The binder, an antibody Fv, covered a patch of strands and loops, with one helix at its edge, on a bacterial leucine-rich repeat domain-containing protein. All structures and changes in binding were predictions, not measurements.

Target sequence: MTTSELSTENQSFSTQLPVQVYQRTAGATPGSDWQELDAGPGVLILPTGSEFRVRARNLDDETLPQLIEELTGIREIIALDIAECRNVTNEGIRFLKALPHLTELNLSSCSLTDSGLAELKPLNHLLRLNLSYCNRITNLGLQKIRDLRRLEYLDLQGCVKINRGGLVKVQRHGLVIHK

Starting design: VH: QVQLQQSGPGLVKPSGTLSLTCAVSGASITSRYYWSWVRQSPGRGLEWIGGIVNLRKTYYSPSLKSRVTMSVDQPKNQFSLHLTSVTAADTAVYYCARGRGSKMYWGQGTLVTVSS VL: DIQLTQSPSSLSVSVGDRVTITCRASQAIRYSLAWYQQKPGKAPKLLLYAASKLASGVPSRFSGSGSGTDFTLTISSLQPEDFATYYCQHFLLETFFGGGTKVEIK

Backbone model:
């Protein structure tokens, strides 16, 4: 038997950074559990038929753009978790537009402000966004992401400059806001 | 455990072709590994020759690219090295290796002497 | 093209000594660096990966540091079985090795 399907070529993901990669079956319900796959740095092989989440810690405005460049073009990497990267500011965040296919983004405890939130506007496929403990974003910042119309989950725990007045301007049917 | 067992002739004539095979046991050659060859000559350090990713994507050292090919024999669970037009400078211990992430694990090594 | 420069090229040391070996990359490689031990007639053996993580079965007297261009392998108290040659390696798709550091008995 000769078949064009003999090659079930996996993708490779090469990184200089100590990331953790998770997988799940492609097309899984948003919010579904992730299973550990592999860790960088190095050459990581990504199985076909799966989608992937990359978790990285201790990034800054120099290393986040480097990670984003390494991720660019790998459409099966749909989730990025850079929580607790306190040295990531608006300067690093502006590079996220290179990953427009992301459906999940965790920016918890990063050092972004309202202008950093504006940089998220091109991420039109986001379903889940975690901004918890981003204590420099305000009600005005929330307005900058209102047009993320696919969003189903928004975490704003610990965002001390966001109050009820800001929340009512972004509330809509189908969006769960955790505050 | 994944194990690598090397085989091939230890003596090759000048201008001939160096051919080595690495048999993989304990894992499929289709597993999520980077399969590579490295050599070590006396008085010189370690020199990467090349590697295979995803059965088809090969990367070769620029200095050897014109003379080297690597291949996979999937039914036999093996990968191979071919280096053409050899000279005495190609005398070295040749290692196959498997890589994943930033870790590399090595076969036992095969001394290949290029001599008339 | 990345070059890895190890120093020193050799060390004469005694059992119990603290040994420090350095590896400098010609450009930033972040955490993508491994260390290997090689004894005569044997294949290199993985000691450390991701700059500082111990490989399985490696004694805790071995440690590594660095996160950019400058990396260090340390043996806190040299044992008789630690006399060997040590290599640093950068492995991404292409692979680069340092020139080696021979640690020998004084």
């Amino acid at each position: 038997m000769t078949t064009s399907e003999l090659s079930t070529e996996n993708q490779s993901f090469s990184t200089q950074l100590p990331v953790q990669v998770y997988q799940r079956t492609a097309g899984a319900t948003p919010g579904s559990d992730w299973q550990e796959l592999d860790a960088g740095p190095g050459v990581l092989i990504l199985p076909t038929g799966s989608e992937f989440r990359v978790r990285a810690r201790n990034l800054d405005d120099e290393t986040l753009p480097q990670l984003i460049e390494e991720l660019t073009g790998i459409r099966e990497i749909i989730a990025l978790d850079i929580a607790e990267c306190r040295n990531v500011t608006n300067e690093g965040i502006r590079f996220l537009k290179a990953l427009p296919h992301l459906t999940e983004l965790n920016l918890s405890s990063c050092s972004l402000t309202d202008s950093g939130l504006a940089e998220l506007k091109p991420l039109n496929h986001l379903l889940r966004l975690n901004l918890s403990y981003c204590n420099r974003i305000t009600n005005l910042g929330l307005q900058k992401i209102r047009d993320l119309r696919r969003l189903e989950y928004l975490d704003l725990q610990g965002c001390v400059k966001i109050n009820r007045g800001g929340l009512v301007k972004v509330q809509r049917h189908g969006l769960v806001i955790h505050k | 455990q994944v194990q690598l067992q090397q085989s091939g002739p230890g003596l090759v004539k000048p201008s001939g072709t160096l051919s080595l095979t690495c048999a993989v046991s304990g894992a499929s050659i289709t597993s999520r590994y980077y399969w590579s060859w490295v050599r070590q000559s006396p008085g010189r350090g370690l020199e990467w020759i090349g590697g295979i990713v995803n059965l088809r994507k090969t990367y070769y050292s620029p200095s050897l690219k014109s003379r080297v090919t690597m291949s996979v024999d999937q039914p036999k669970n093996q990968f191979s090295l071919h280096l053409t037009s050899v000279t005495a400078a190609d005398t070295a211990v040749y290692y196959c290796a498997r890589g994943r992430g930033s870790k590399m694990y090595w076969g036992q090594g095969t001394l290949v002497t290029v001599s008339s | 093209d990345i070059q890895l420069t190890q120093s020193p090229s050799s060390l004469s040391v005694s059992v119990g000594d603290r040994v420090t070996i350095t590896c400098r990359a010609s450009q930033a490689i972040r955490y993508s660096l491994a260390w290997y031990q090689q004894k005569p007639g044997k294949a290199p053996k993985l000691l450390l990966y991701a700059a500082s993580k111990l490989a399985s079965g490696v004694p805790s007297r071995f440690s590594g540091s660095g996160s950019g261009t400058d990396f260090t392998l340390t043996i806190s108290s040299l044992q008789p079985e630690d006399f060997a040659t040590y290599y640093c390696q950068h492995f991404l798709l292409e692979t680069f090795f340092g020139g080696g550091t021979k640690v020998e008995i004084k």

Residues are numbered sequentially along each chain. H: and L: mark the binder's heavy and light chains, and target residues have no prefix. Initially, the heavy chain met Asn10 and a stretch from Leu37 to Pro47. The light chain covered Ser14 to Pro18, shared Pro41 to Val43, and reached Gln66 in the helix. Each variant was made from, and compared with, the current lead, the best design up to that point.

## Variant 1: H:53 and L:93

Here H:Val53→Ile + L:Leu93→Tyr was examined. Predicted binding was greatly enhanced. In CDR-H2, valine had only grazed Ser12 and Ile45, whereas the longer isoleucine packed against Ile45. In CDR-L3, tyrosine kept leucine's Val43 contact, reached Ser14, and hydrogen-bonded to Ser12 and the Phe13 backbone, although L:Leu92 lost Thr15. Either swap could have contributed, and both were carried forward.

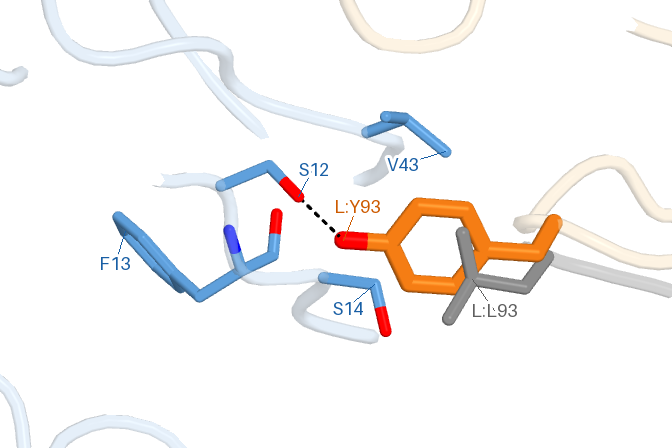
L:Leu93→Tyr beside Ser12, Phe13, Ser14 and Val43, with the old side chain gray, the new one orange and target residues blue. Throughout, dashed lines are the polar contacts of just the one model drawn; the text counts only contacts that most of the models share.

## Variant 2: H:54

H:Asn54→Ser was predicted to be roughly neutral for binding. This CDR-H2 asparagine had packed against Asn10 and hydrogen-bonded to both its side chain and backbone. Serine kept only the side-chain bond, suggesting that a small, neutral polar group sufficed. The current lead was unchanged.

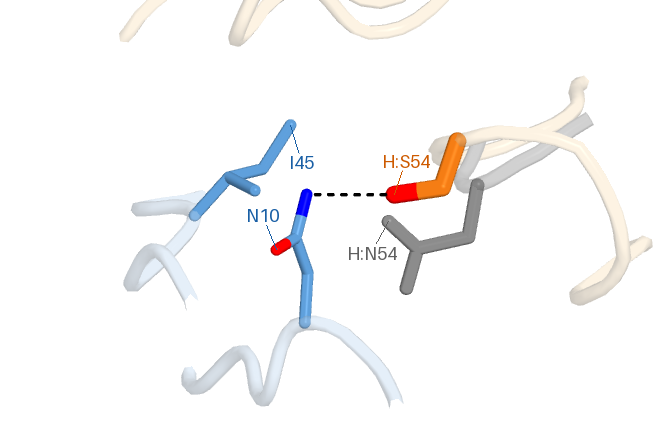
H:Asn54→Ser with Asn10 and Ile45.

## Variant 3: L:30

Computed for L:Arg30→Tyr: tighter binding to the target. In CDR-L1, arginine had lain against Gln16 and Leu17 and hydrogen-bonded to Gln66. Tyrosine kept the first two contacts and packed against Thr63 and Gln66, while L:Leu92 gained contact with Gln16. The broad ring probably filled the space between loop and helix better. This variant became the current lead.

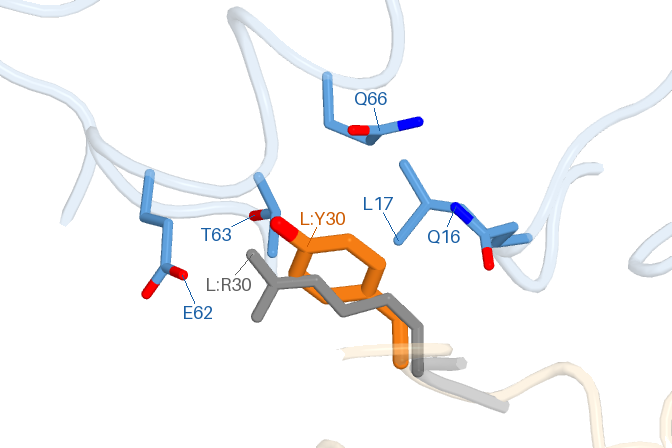
L:Arg30→Tyr among Gln16, Leu17, Glu62, Thr63 and Gln66.

## Variant 4: H:32

Here H:Arg32→Ile was examined. Modelled binding was diminished. The long CDR-H1 arginine had stretched across Leu37, Ile45 and Pro47, whereas isoleucine only brushed Ile45. The backbone hydrogen bond from H:Gly101 to Val43 also disappeared. Reach apparently mattered more than hydrophobicity, and arginine was kept.

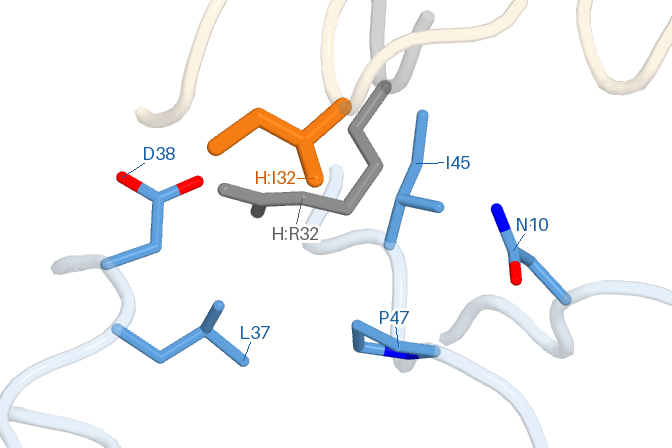
H:Arg32→Ile near Leu37, Asp38, Ile45 and Pro47.

## Variant 5: H:55 and H:101

H:Leu55→Phe + H:Gly101→Arg was about neutral for predicted binding. Neither residue at H:55 touched the target consistently. In CDR-H3, arginine traded glycine's backbone bond to Val43 for packing against Asp38 and Ala39 and a salt bridge to Asp38. H:Ile53 gained Val43, while L:Tyr93 lost Phe13. Gains and losses may have cancelled, and neither swap was adopted.

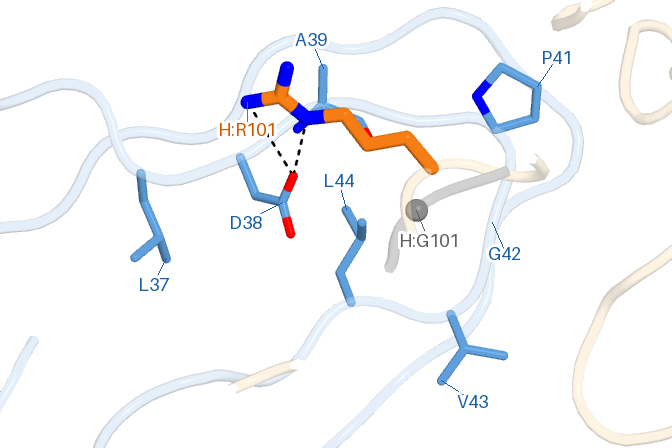
H:Gly101→Arg with Asp38, Ala39 and Val43.

## Variant 6: H:55 and L:50

Computed for H:Leu55→Phe + L:Ala50→Ile: much weaker binding. H:55 again made no lasting contact. In CDR-L2, isoleucine packed against Pro41 just as alanine had, and L:Tyr93 lost its packing against Phe13. These small changes did not explain so large a drop. Crowding at L:50 was plausible, since the preceding variant had tolerated H:Phe55, but neither swap was tested alone. Both were dropped.

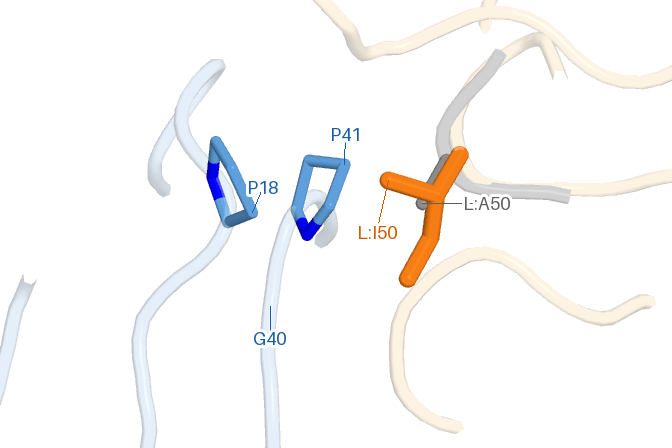
L:Ala50→Ile beside Pro18, Gly40 and Pro41.

## Variant 7: L:93

Here L:Tyr93→Gly was examined. Binding was predicted to be diminished. Tyrosine's hydrogen bonds and its packing against Phe13, Ser14 and Val43 gave way to a faint Val43 contact. New contacts from H:Ile53 to Val43 and from L:Leu92 to Thr15 did not make up the loss. The position seemed to need a side chain covering Val43, and tyrosine stayed.

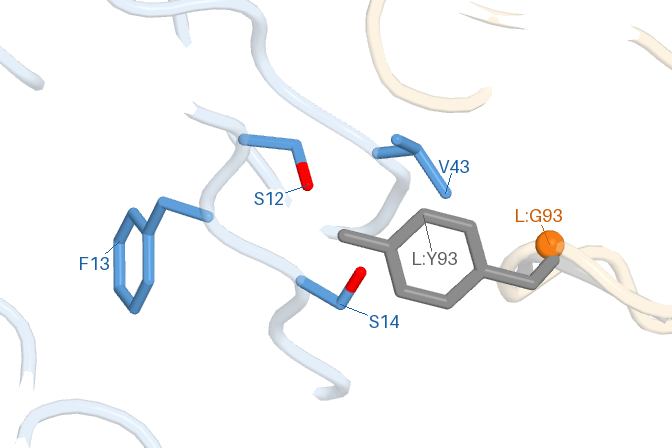
L:Tyr93→Gly with Ser12, Phe13, Ser14 and Val43.

## Variant 8: H:32 and L:29

H:Arg32→Val + L:Ile29→Gln was strongly unfavorable for predicted binding. Valine lost Leu37 and scarcely reached Ile45 and Pro47. In CDR-L1, glutamine only grazed Gln16, as isoleucine had, while L:Tyr31 gained Pro41. The lost packing at H:32 echoed variant 4, but the two effects could not be separated. The pair was discarded.

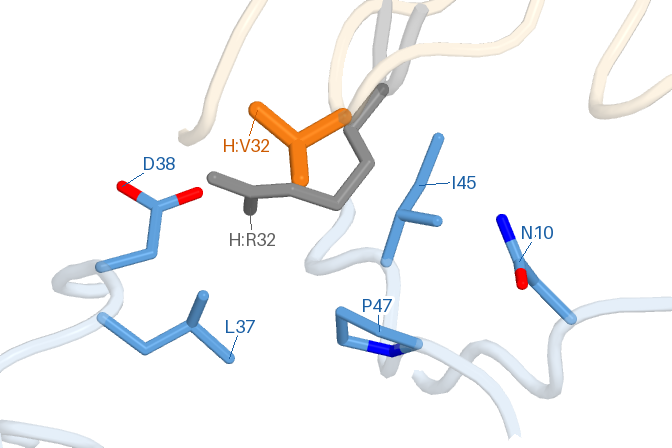
H:Arg32→Val near Leu37, Ile45 and Pro47.

## Variant 9: H:100

Computed for H:Arg100→Pro: much weaker binding. The CDR-H3 arginine had packed against Asp38, formed a salt bridge with it and hydrogen-bonded to the Leu37 backbone. With proline, the complex could not be modelled reliably. Proline removes the charge and restricts the backbone, and either could have been responsible. Arginine was retained.

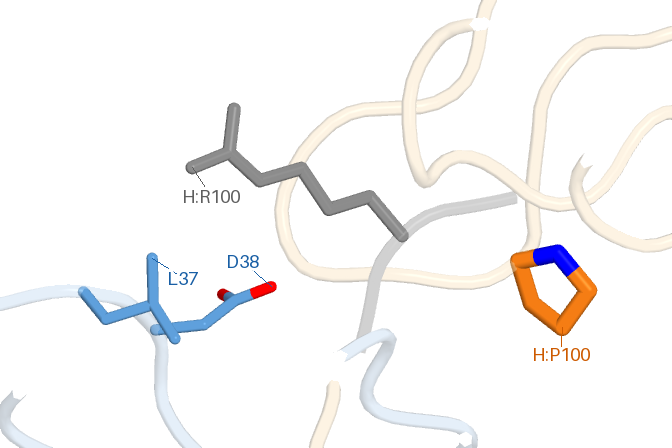
H:Arg100→Pro laid onto the earlier design's pose, with Leu37 and Asp38.

## Variant 10: H:102 and L:93

Here H:Ser102→Asn + L:Tyr93→Leu was examined. Predicted binding was enhanced. In CDR-H3, asparagine preserved serine's packing and backbone hydrogen bond with Pro41. The restored leucine touched only Val43, giving up tyrosine's contacts with Ser12 to Ser14, while H:Arg32 gained a hydrogen bond to the Ile45 backbone. The contacts did not clearly explain the gain, but tyrosine's hydrogen bonds were evidently dispensable in this combination. Both swaps entered the current lead.

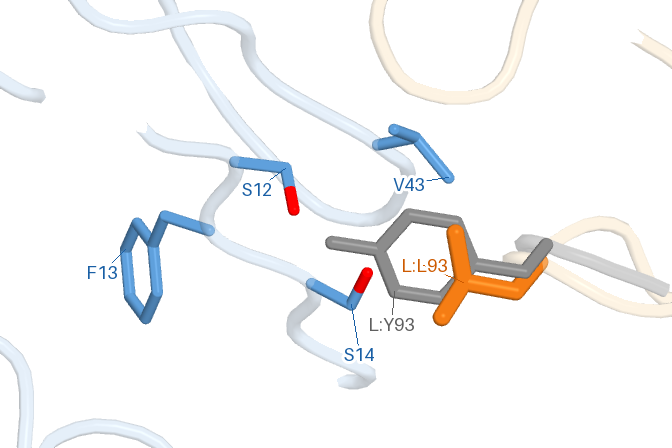
L:Tyr93→Leu with Ser12, Phe13, Ser14 and Val43.

## Variant 11: L:30

L:Tyr30→Arg was predicted to be unfavorable for binding. Arginine still packed against Gln16, Leu17 and Thr63, and it formed a salt bridge to Glu62 and a hydrogen bond to Gln66. However, packing against Gln66 was lost, as was the contact between L:His90 and Gln16. As in variant 3, aromatic packing appeared to be worth more than polar bonds here, and tyrosine stayed.

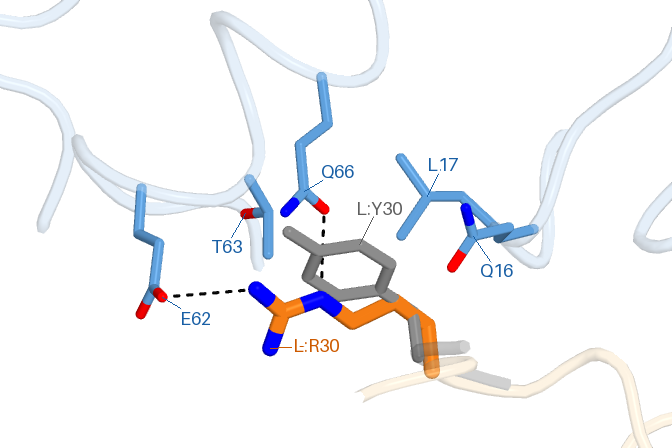
L:Tyr30→Arg among Gln16, Leu17, Glu62, Thr63 and Gln66.

## Variant 12: H:54

Computed for H:Asn54→Asp: weaker binding. Aspartate still packed against Asn10 but hydrogen-bonded to its side chain instead of its backbone. H:Arg100 gained packing against Asp38, while H:Arg32 lost Leu37, a salt bridge to Asp38 and its bond to Ile45. Because serine had been tolerated without the Asn10 backbone bond, the negative charge, perhaps repelled by Glu9, was the likelier cause. The swap was not kept.

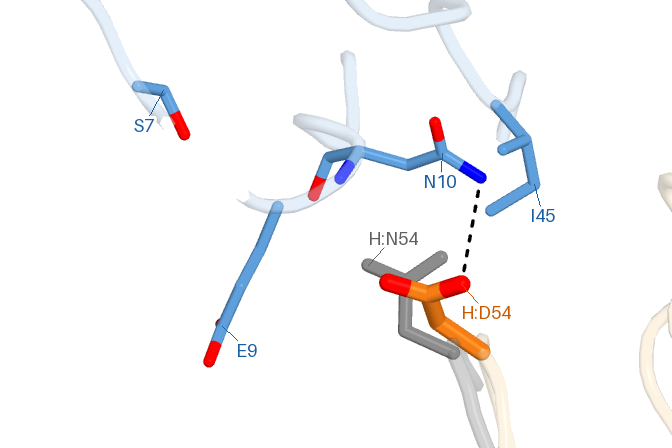
H:Asn54→Asp near Ser7, Glu9, Asn10 and Ile45.

## Variant 13: H:32 and L:50

Here H:Arg32→Trp + L:Ala50→Phe was examined. Modelled binding was greatly diminished. The binder adopted a different pose. Tryptophan lay against Pro18, abandoning arginine's partners Leu37, Asp38, Ile45 and Pro47, and phenylalanine met Pro65 and Phe95 instead of Pro41. One or both rings may have been too bulky for the original arrangement. Neither was carried forward.

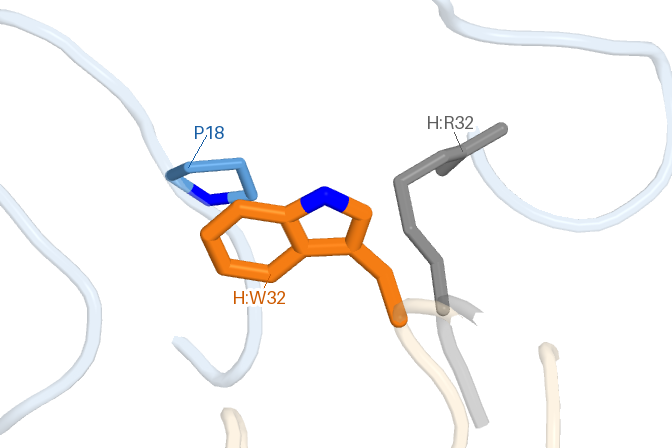
H:Arg32→Trp beside Pro18, with the old binder laid onto the new pose.

## Variant 14: L:93

L:Leu93→Ile was essentially neutral for predicted binding. Both isomers packed against Val43, suggesting that hydrophobic cover mattered more than the position of the branch. Leucine remained in the current lead.

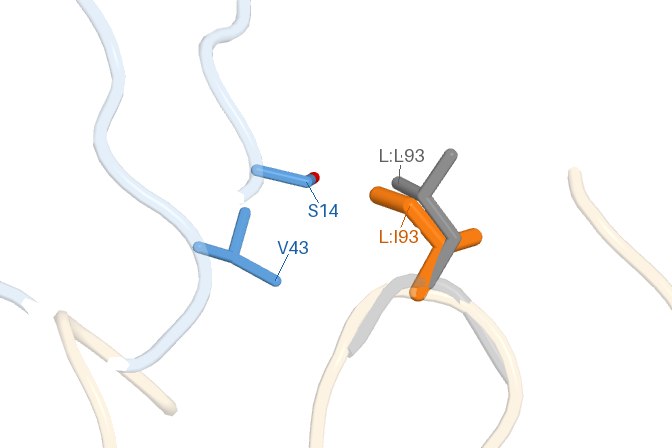
L:Leu93→Ile with Ser14 and Val43.

## Variant 15: H:32 and H:101

Computed for H:Arg32→Ile + H:Gly101→Gln: weaker binding. Isoleucine kept none of arginine's contacts. Glutamine exchanged glycine's backbone bond to Val43 for a hydrogen bond to Asp38 and packing against Ala39. H:Asn54 shifted its packing from Asn10 to Ile45, H:Ile53 gained Val43, and L:Tyr30 hydrogen-bonded to Gln66. H:Arg32→Ile had been unfavorable alone and could account for the decline, leaving glutamine's effect uncertain. Both swaps were dropped.

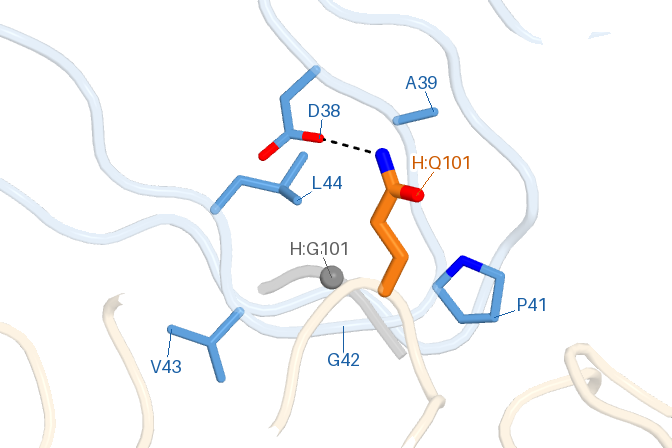
H:Gly101→Gln with Asp38, Ala39 and Val43.

## Variant 16: L:29

Here L:Ile29→His was examined. Predicted binding was sharply diminished. Isoleucine had made only slight contact with Gln16, yet with histidine no dependable pose emerged. Direct contacts did not explain this. Isoleucine may support the shape of CDR-L1 from within, which would also fit the result with glutamine in variant 8. It was retained.

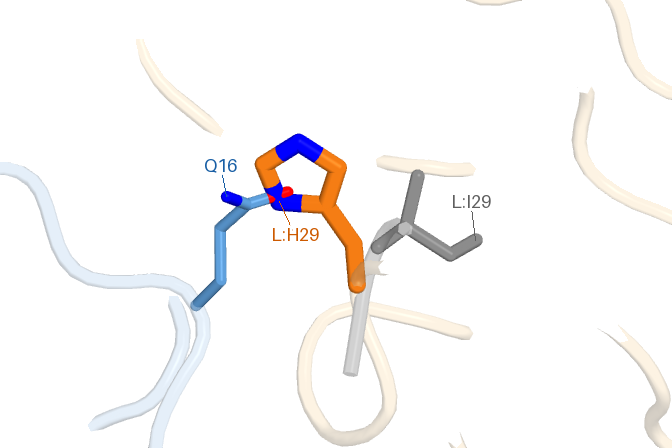
L:Ile29→His laid onto the earlier design's pose, with Gln16.

## Variant 17: L:50

L:Ala50→Trp was predicted to be strongly unfavorable for binding. Alanine had touched only Pro41, whereas tryptophan packed against Ala39, Gly40 and Pro41 and hydrogen-bonded to the Pro41 backbone. However, H:Asn102 lost its packing against Pro41, and H:Arg32 its bond to Ile45. The ring probably crowded this loop, consistent with the variants carrying isoleucine or phenylalanine here. Alanine stayed.

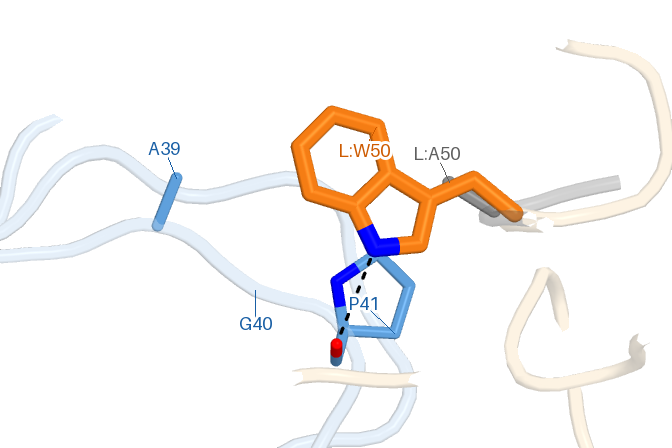
L:Ala50→Trp against Ala39, Gly40 and Pro41.

## The final design and the target's preferences

The best design was variant 10, which differed from the start by H:Val53→Ile + H:Ser102→Asn + L:Arg30→Tyr. Its interface was modelled with confidence, and its predicted binding was far stronger than that of the starting design.

Final design: VH: QVQLQQSGPGLVKPSGTLSLTCAVSGASITSRYYWSWVRQSPGRGLEWIGGIINLRKTYYSPSLKSRVTMSVDQPKNQFSLHLTSVTAADTAVYYCARGRGNKMYWGQGTLVTVSS VL: DIQLTQSPSSLSVSVGDRVTITCRASQAIYYSLAWYQQKPGKAPKLLLYAASKLASGVPSRFSGSGSGTDFTLTISSLQPEDFATYYCQHFLLETFFGGGTKVEIK

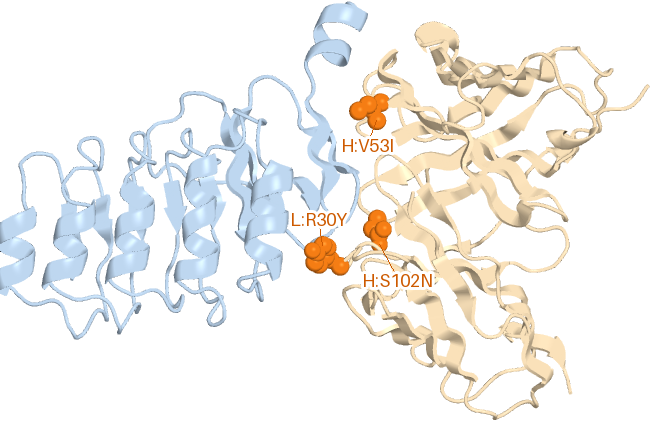
The whole final complex, with the target pale blue, the binder pale orange and side chains that differ from the start as orange spheres.

On the heavy chain, the predictions favored arginine at H:32, long enough to span Leu37, Ile45 and Pro47, and at H:100, with both forming salt bridges to Asp38. H:54 suited a neutral polar residue facing Asn10. H:Gly101 and H:Asn102 made backbone hydrogen bonds to Val43 and Pro41, and H:Ile53 covered Ile45, although the benefits of H:Ile53 and H:Asn102 were never isolated.

On the light chain, they favored tyrosine at L:30 between the Gln16 loop and the helix, isoleucine at L:29, a small alanine at L:50 beside Pro41, and a hydrophobic side chain at L:93 over Val43. L:Tyr31, L:Ser32, L:His90 and L:Leu92 surrounded Gln16 but were not varied.

The predictions argued against short branched residues at H:32, negative charge at H:54, proline at H:100, polar replacements at L:29, bulk at L:50 and glycine at L:93. Added salt bridges or hydrogen bonds did not reliably improve predicted binding when existing contacts were lost in exchange.